# Fitting a nanobody to the glycine cleavage H protein

How do you grip a surface where acidic side chains sit right beside greasy ones? This site on the bacterial glycine cleavage system H protein mixes glutamates and aspartates with exposed nonpolar residues. Burying the nonpolar parts pays, but taking water away from a charge costs energy unless something replaces it.

Target sequence: MTILNDRLYAKSHEWIKFEDDGTAAIGISDFAQHAMGGIVFVELPEIGDLLEIGKGFAEVESVKSVADIYAPVGGMVREINEELLDSPELINKDPYGMWLVKLEAITEKGELLEAAVYEQVIETEEH

Starting nanobody: QVQLQESGGGLVQPGGSLRLSCAASGRTFDSDTMSWFRQAPGKEREFVATALRRRGRTFYADSVQGRFTVSRDNAKNTVYLQMNSLKPEDTAVYYCAIFEARGIGSGLDYWGQGTQVTVSS

Predicted starting complex, target first:
Amino acid sequence: MTILNDRLYAKSHEWIKFEDDGTAAIGISDFAQHAMGGIVFVELPEIGDLLEIGKGFAEVESVKSVADIYAPVGGMVREINEELLDSPELINKDPYGMWLVKLEAITEKGELLEAAVYEQVIETEEH
Amino acid sequence: QVQLQESGGGLVQPGGSLRLSCAASGRTFDSDTMSWFRQAPGKEREFVATALRRRGRTFYADSVQGRFTVSRDNAKNTVYLQMNSLKPEDTAVYYCAIFEARGIGSGLDYWGQGTQVTVSS
């Protein structure tokens, strides 16, 4: 399992990468895509939607699993990754490059974990 | 407590049709994804079709696209699979599955015991 040090993680396996312009991208970790298996569908929010911490904003579906994707921060959806509407399996191939949404107007932040702490979370769940 | 019961399987000639049903009991599943899988002898279980929980959307494996139709009746807690233009390679035990939507790695899944579909050549 790969864990990158350039972003933060939620216990629910979303990653968030903040940009210098005050926006952020959200996706799911390499552990999450392994746990899901082959992804066949992604339901994304609409541009302009307001995300609330701890609330599901997207859904990922595979041949064997369905999961809600929770918002790690509050903010407004600026962009959705439309490539995933046609090719959702790209999440399996590049979970850190295939962001789900980009946010602006970020407000509150939930519990965000550095890579080292997130590594301990996934080690616990593997057992 | 939760039980899934498939029905409607049987023997059919190539080109024929069957309609499978899967009745769920124990709780309602109107907010859950309902899917069909199949397993032929000596092969791994494979995905067939899904009735997604949101917006009435459906998704199909390439091998059945255009021939099979999945639908659901939330009032009856039941998912259906209409199988048309059946081929010998569709011969398998068909399973319904219900996936409880939750966070990654924490959802529950429910499986039926299966119904046999045999397409004789």

Nothing here is measured: every structure and binding outcome is computed. Numbering is sequential along each chain, not an antibody scheme. Each variant is built on the baseline, the best design so far.

## CDR2 and the exposed strands

Do Arg57→Ser and Phe59→Gly do anything to binding?

Result: Yes, they are predicted to strengthen it, and both enter the baseline. In CDR2, Arg57 trades packing on target Phe41 for a serine hydrogen bond to target Glu43, while position 59 leaves target Val40. The binder's Phe47 moves onto Val40, and its Ser35 and Thr50 gain hydrogen bonds to target Glu61. Shedding bulk may let the nanobody reseat.

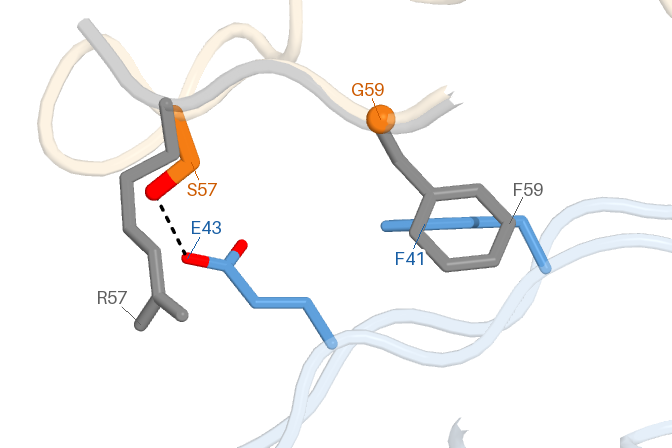
Arg57→Ser and Phe59→Gly near target Phe41 and Glu43, with the old binder laid onto the new pose, old side chains gray, new ones orange and target residues blue. In every panel, a dashed line is a polar contact in that particular model; some don't hold up in repeat predictions, and the text doesn't count them.

Ser57→Asp with Asp109→Phe: keep, cut, or indifferent?

Result: Cut; predicted binding worsens sharply. No reliable pose emerges. Aspartate replaces a hydrogen-bond partner of target Glu43 with a like charge, a plausible problem, though the CDR3 swap near target Lys64 could matter too.

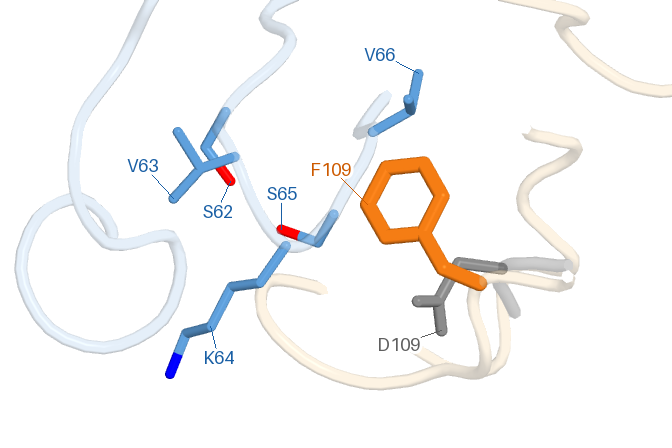
Asp109→Phe beside target residues Ser62 through Val66.

How do Arg54→Gln and Gly59→Thr look for binding?

Result: Poor; modelled binding deteriorates, and the pose becomes uncertain. Arg54 only grazes target Glu43 and Glu59, as Gly59 does target Phe41. Losing positive charge near acids or crowding position 59 might be responsible.

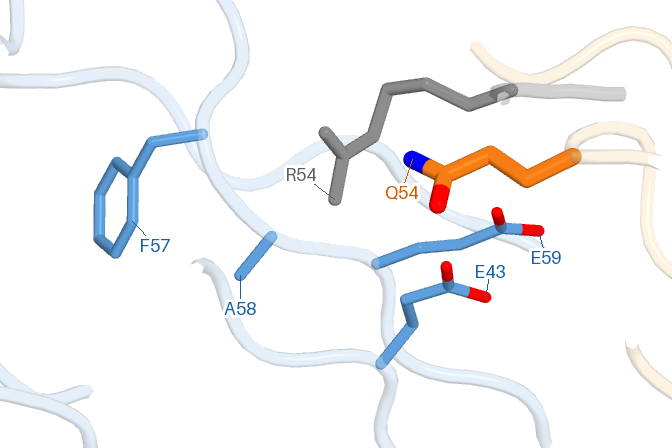
Arg54→Gln near target Glu43, Phe57, Ala58 and Glu59.

Which way does affinity move with Thr58→Val and Phe99→Ala?

Result: Downward, in the prediction. No dependable pose remains. Thr58 hardly meets target Phe41, but CDR3's Phe99 lies across target Lys64, Ser65 and Val66. Alanine cannot cover that surface, making it the likelier culprit.

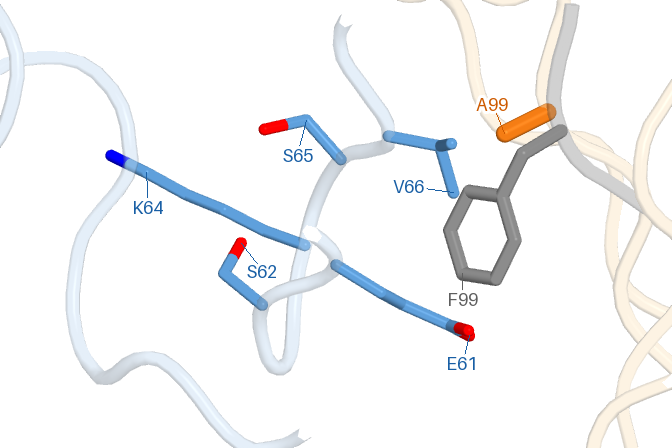
Phe99→Ala near target Glu61, Lys64, Ser65 and Val66.

## CDR3 and the nonpolar pocket

Does Ala101→Gly help, hurt, or do neither?

Result: It helps predicted binding and joins the baseline. Removing the methyl group gives up most of this residue's contact with target Val66. Elsewhere, the binder's Arg54 settles against target Phe57 and Ala58, while its Ile104 loses target Ile28 and Ile69. Glycine's flexibility may allow a better overall fit.

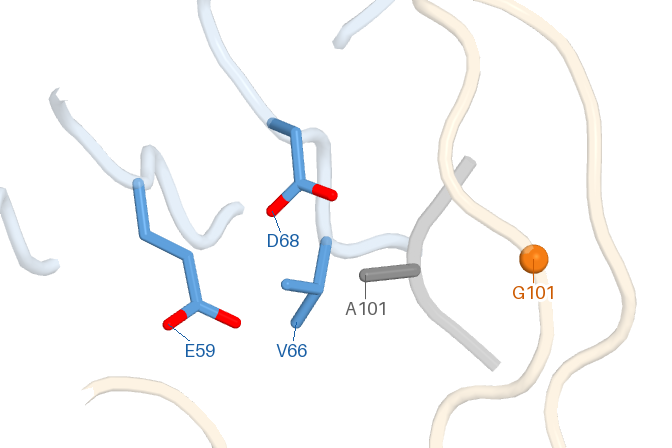
Ala101→Gly near target Glu59, Val66 and Asp68.

Do Gly103→Ser and Ile104→Leu change binding at all?

Result: Yes, they are expected to weaken it. Position 103 just brushes target Ala67 either way. Ile104 occupies a pocket of target His13, Ala32, Met36 and Ala67, and leucine also reaches Ile28 and Ile69. However, the binder's Arg102 loses its backbone hydrogen bond to target Asp68, and Arg54 loses its new packing. A fuller pocket may come at the expense of the fit elsewhere.

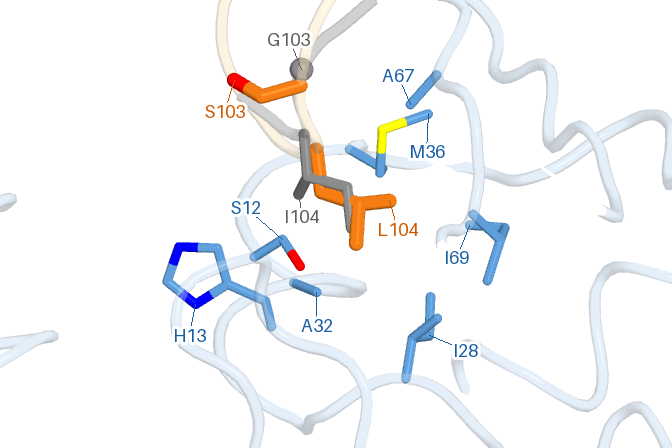
Ile104→Leu and Gly103→Ser near target His13, Ile28, Ala32, Met36, Ala67 and Ile69.

## Facing the target's Glu59 and Glu61

What's the call on Thr33→Asp with Thr50→Phe?

Result: Cut; computed binding falls steeply. The pose is no longer trustworthy. Thr33 in CDR1 hydrogen-bonds to target Glu59, and Thr50 in CDR2 to target Glu61. Neither replacement can donate such a bond, and the pair probably adds both repulsion and crowding.

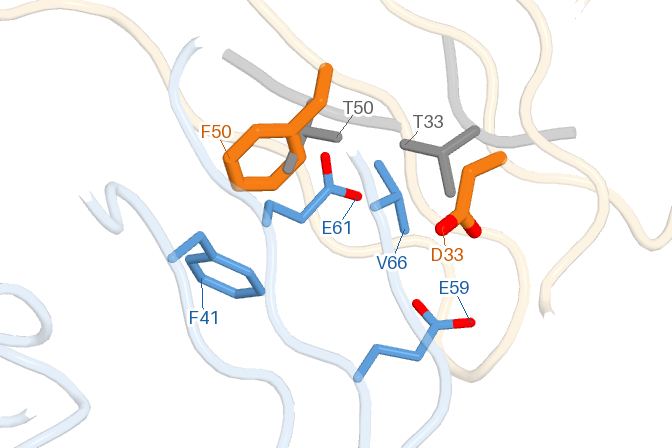
Thr33→Asp and Thr50→Phe near target Phe41, Glu59, Glu61 and Val66.

How does Ser35→Lys look?

Result: Very poor; predicted binding deteriorates badly. Ser35 hydrogen-bonds to target Glu61, but lysine yields no convincing pose despite its complementary charge. It is probably too long for a space that suits a hydroxyl.

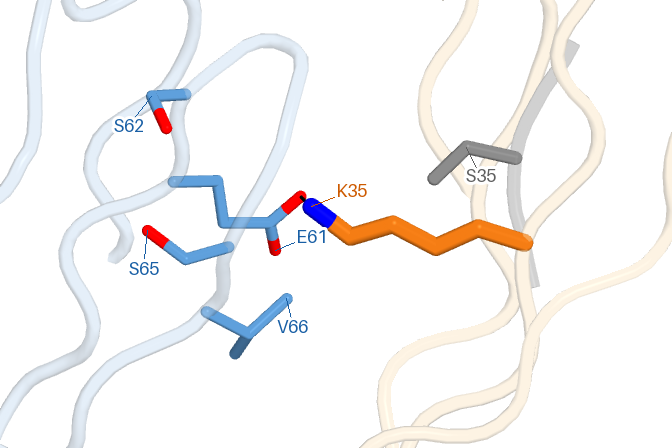
Ser35→Lys near target Glu61, Ser62, Ser65 and Val66.

## From the pocket to the base of CDR3

Where does affinity go with Ile104→Leu alone?

Result: Far downward, by the model's estimate. Leucine touches the same pocket residues as isoleucine, and the binder's Arg102 stops packing on target Asp68. The contacts do not explain so large a drop; isoleucine's branching next to the backbone may help shape the loop.

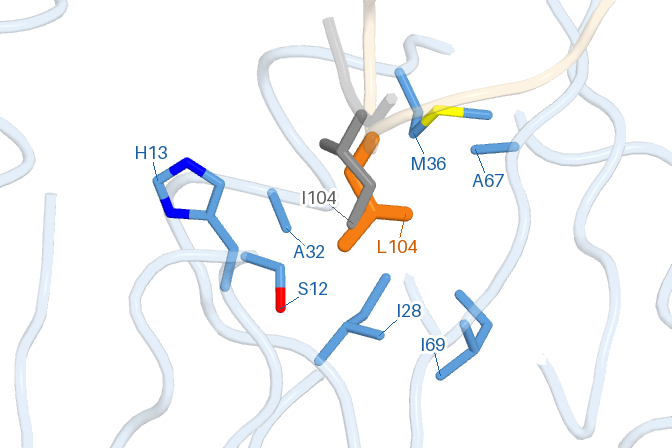
Ile104→Leu among target His13, Ala32, Met36 and Ala67.

Rate Asp109→Trp: helps, hurts, or neutral?

Result: It hurts predicted binding greatly. Asp109 only skims target Lys64, yet tryptophan leaves no credible pose. As with the earlier phenylalanine, a large ring may disturb the base of CDR3 or forfeit a useful attraction to that lysine.

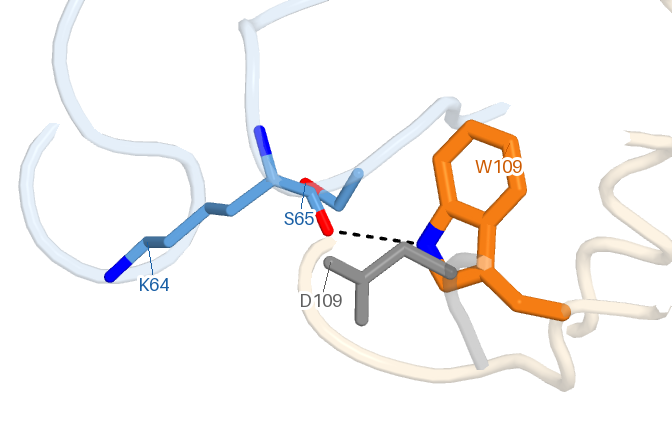
Asp109→Trp near target Lys64 and Ser65.

Do Arg53→Ser and Ile104→Leu affect binding?

Result: Yes, they weaken it severely in the model, which finds no firm pose. Serine cannot replace Arg53's salt bridges to target Glu59 and Asp68. But leucine is already costly alone, so the arginine's share is unknown.

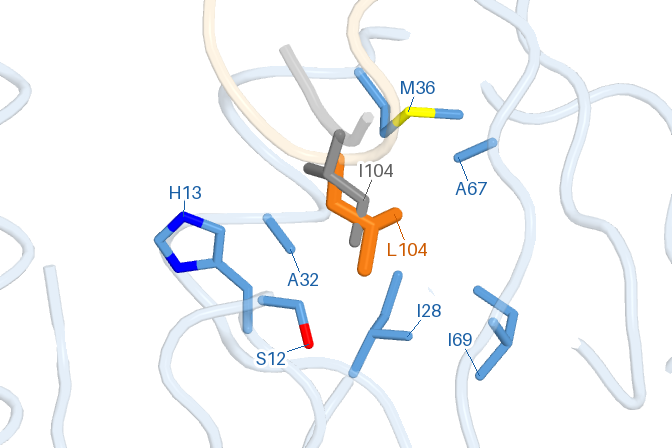
Ile104→Leu near target His13, Ile28, Ala32, Met36 and Ile69.

## CDR2 and CDR3 across the acidic face

Keep, cut, or shrug at Leu52→Thr with Phe99→Lys?

Result: Keep; predicted binding improves, so both join the baseline. Thr52 still packs on target Phe41 and Glu43, and adds a hydrogen bond to Glu43. Lys99 retains target Ser65 and Val66, forms a salt bridge with Glu61, and hydrogen-bonds to the backbone of Ser62 and Val63. Both seem to add polar partners while preserving much of the packing, though neither is tested alone.

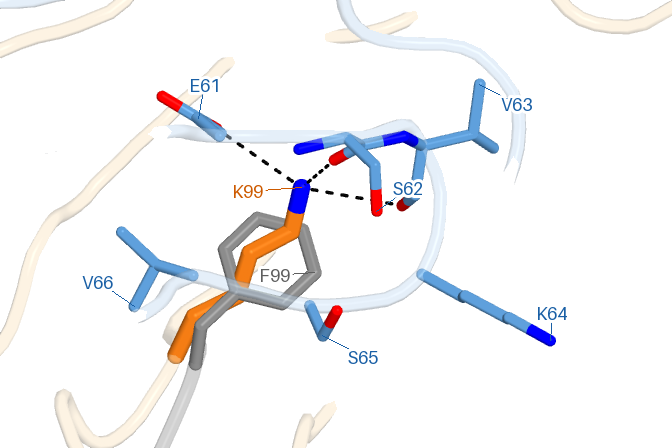
Phe99→Lys beside target residues Glu61 through Val66.

What is the outlook for Arg102→Gln with Ile104→Leu?

Result: Poor; expected binding declines. Gln102 preserves the backbone hydrogen bond to target Asp68, and Leu104 adds contact with target Ile28. Nothing in the contacts accounts for the decline, though it matches leucine's earlier showings.

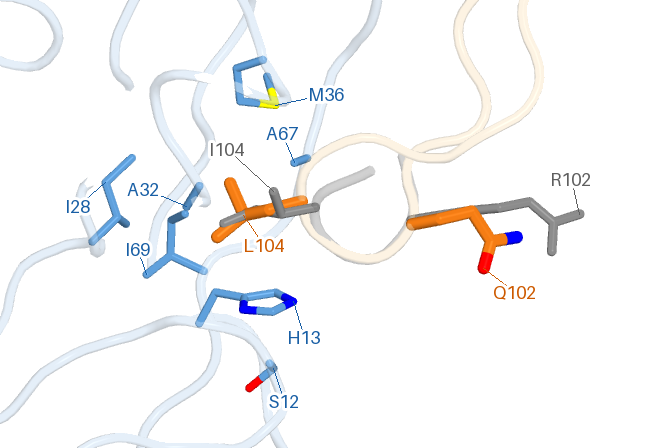
Ile104→Leu and Arg102→Gln near target His13, Ile28, Met36 and Ala67.

Which direction does affinity take with Ser57→Arg, Lys99→Phe and Arg102→Gly?

Result: Upward, as modelled, and all three enter the baseline. Arg57, which originally lay on target Phe41, now forms a salt bridge with target Glu46 and a hydrogen bond to the Leu44 backbone. Phe99 exchanges lysine's polar bonds for packing along target Lys64 to Val66. Gly102 keeps the backbone pairing with target Asp68 and adds another hydrogen bond to it. Credit cannot be divided, but a residue's value appears to depend on its surroundings.

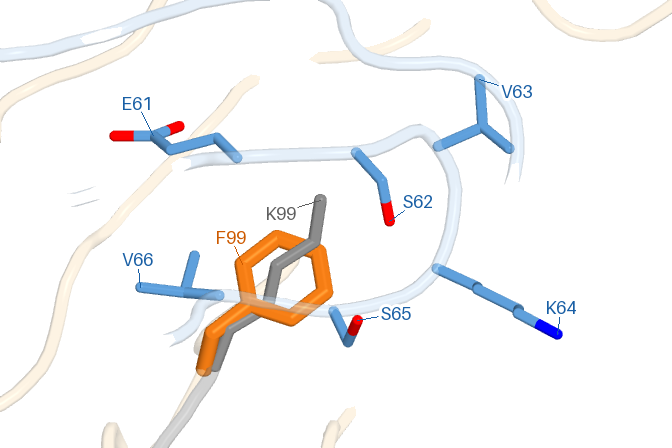
Lys99→Phe near target Glu61, Lys64, Ser65 and Val66.

Are Arg55→Asp and Phe99→Gln helpful, harmful, or neutral?

Result: Very harmful to predicted binding. Arg55 packs on target Glu43 and Pro45, forms a salt bridge with Asp49 and bonds to the Phe57 backbone. Aspartate holds no lasting contact, plausibly repelled by the acids. Gln99 meanwhile retains only target Val66.

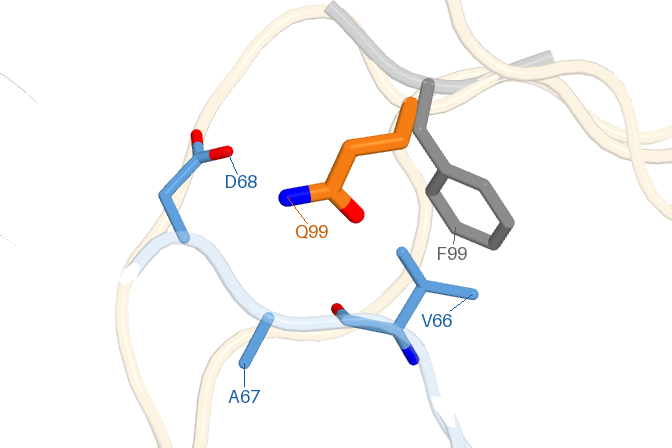
Phe99→Gln near target Val66, Ala67 and Asp68, with the old binder laid onto the new pose.

## Around the target's Phe41, Lys64 and Asp68

Do Thr50→Lys and Gly102→Asp make any difference?

Result: Yes, computed binding becomes much weaker, without a reliable pose. Thr50 packs on target Phe41 while bonding to Glu61, a spot that may be too tight for lysine, as for phenylalanine. Asp102 would also bring negative charge next to target Asp68.

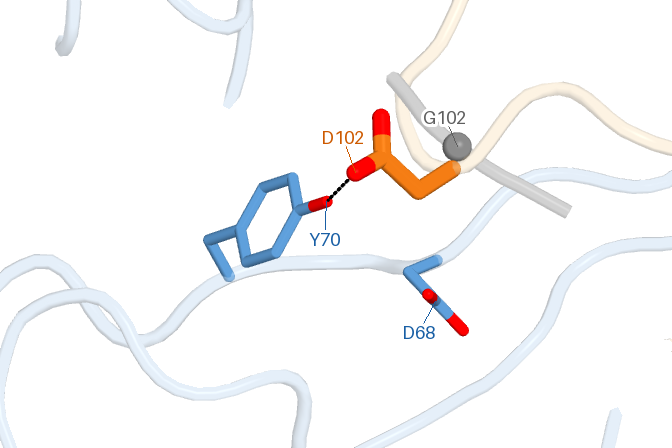
Gly102→Asp near target Asp68 and Tyr70.

What's the verdict on Gly59→Phe with Asp109→Glu?

Result: Cut; predicted binding drops heavily, and the pose is unresolved. Gly59 and Asp109 lie only lightly against target Phe41 and Lys64, respectively. The restored ring may no longer fit the reseated interface. Glutamate keeps the charge at 109, so any harm there would suggest that size matters.

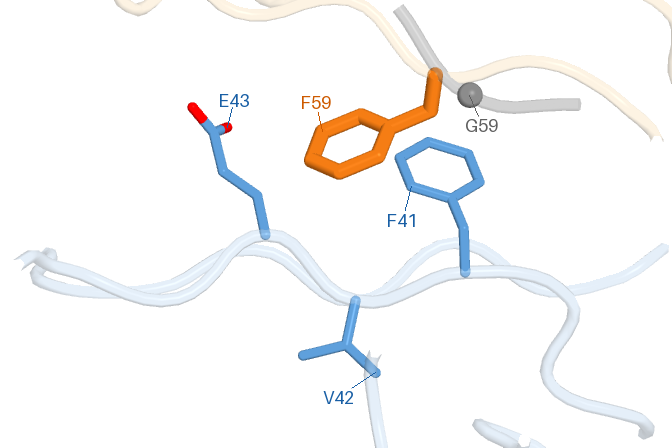
Gly59→Phe near target Phe41, Val42 and Glu43.

How does Phe99→Leu look for binding?

Result: Poor; modelled binding slips. Leucine keeps target Val66 but loses Lys64 and Ser65, and the binder's Thr33 also loses Val66. Being nonpolar seems insufficient here: phenylalanine and lysine both reach farther along the target.

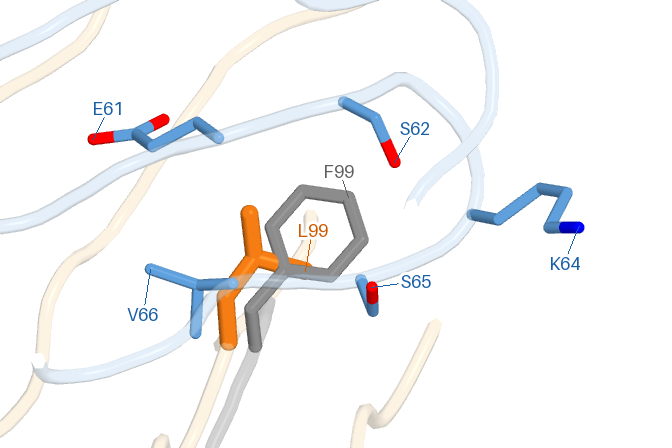
Phe99→Leu near target Glu61, Lys64, Ser65 and Val66.

## What this target wants

The best design overall is the baseline reached with Ser57→Arg, Lys99→Phe and Arg102→Gly. Its net changes from the start are Leu52→Thr, Phe59→Gly, Ala101→Gly and Arg102→Gly. It has a confidently modelled interface and is predicted to bind far better than the starting nanobody.

Final nanobody: QVQLQESGGGLVQPGGSLRLSCAASGRTFDSDTMSWFRQAPGKEREFVATATRRRGRTGYADSVQGRFTVSRDNAKNTVYLQMNSLKPEDTAVYYCAIFEGGGIGSGLDYWGQGTQVTVSS

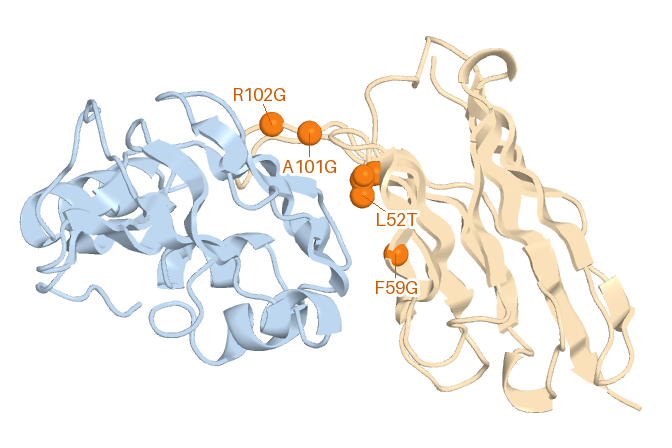
The whole final complex, with the target pale blue, the binder pale orange and side chains that differ from the start as orange spheres.

The predictions favor CDR2 arginines at 53, 54, 55 and 57 facing the target's Asp68, Asp49 and Glu46, although serine also serves at 57. Closer in, they favor small hydroxyl side chains at binder positions 33, 35, 50 and 52, beside target Glu59, Glu61 and Glu43.

Nonpolar contact comes from the binder's framework Phe37 and Phe47 on target Val63 and Val40, and from Ile104 in the pocket by target Met36. Binder position 99 seems to need reach, from phenylalanine or lysine. Glycine is favored at 59, 101 and 102, the last pairing its backbone with target Asp68.

The predictions argue against new negative charges facing the acids, long or bulky side chains at 35 and 50, leucine at 99 or 104, and enlarging Asp109. Much of this comes from combined swaps; the most direct evidence concerns binder positions 35, 99, 101, 104 and 109.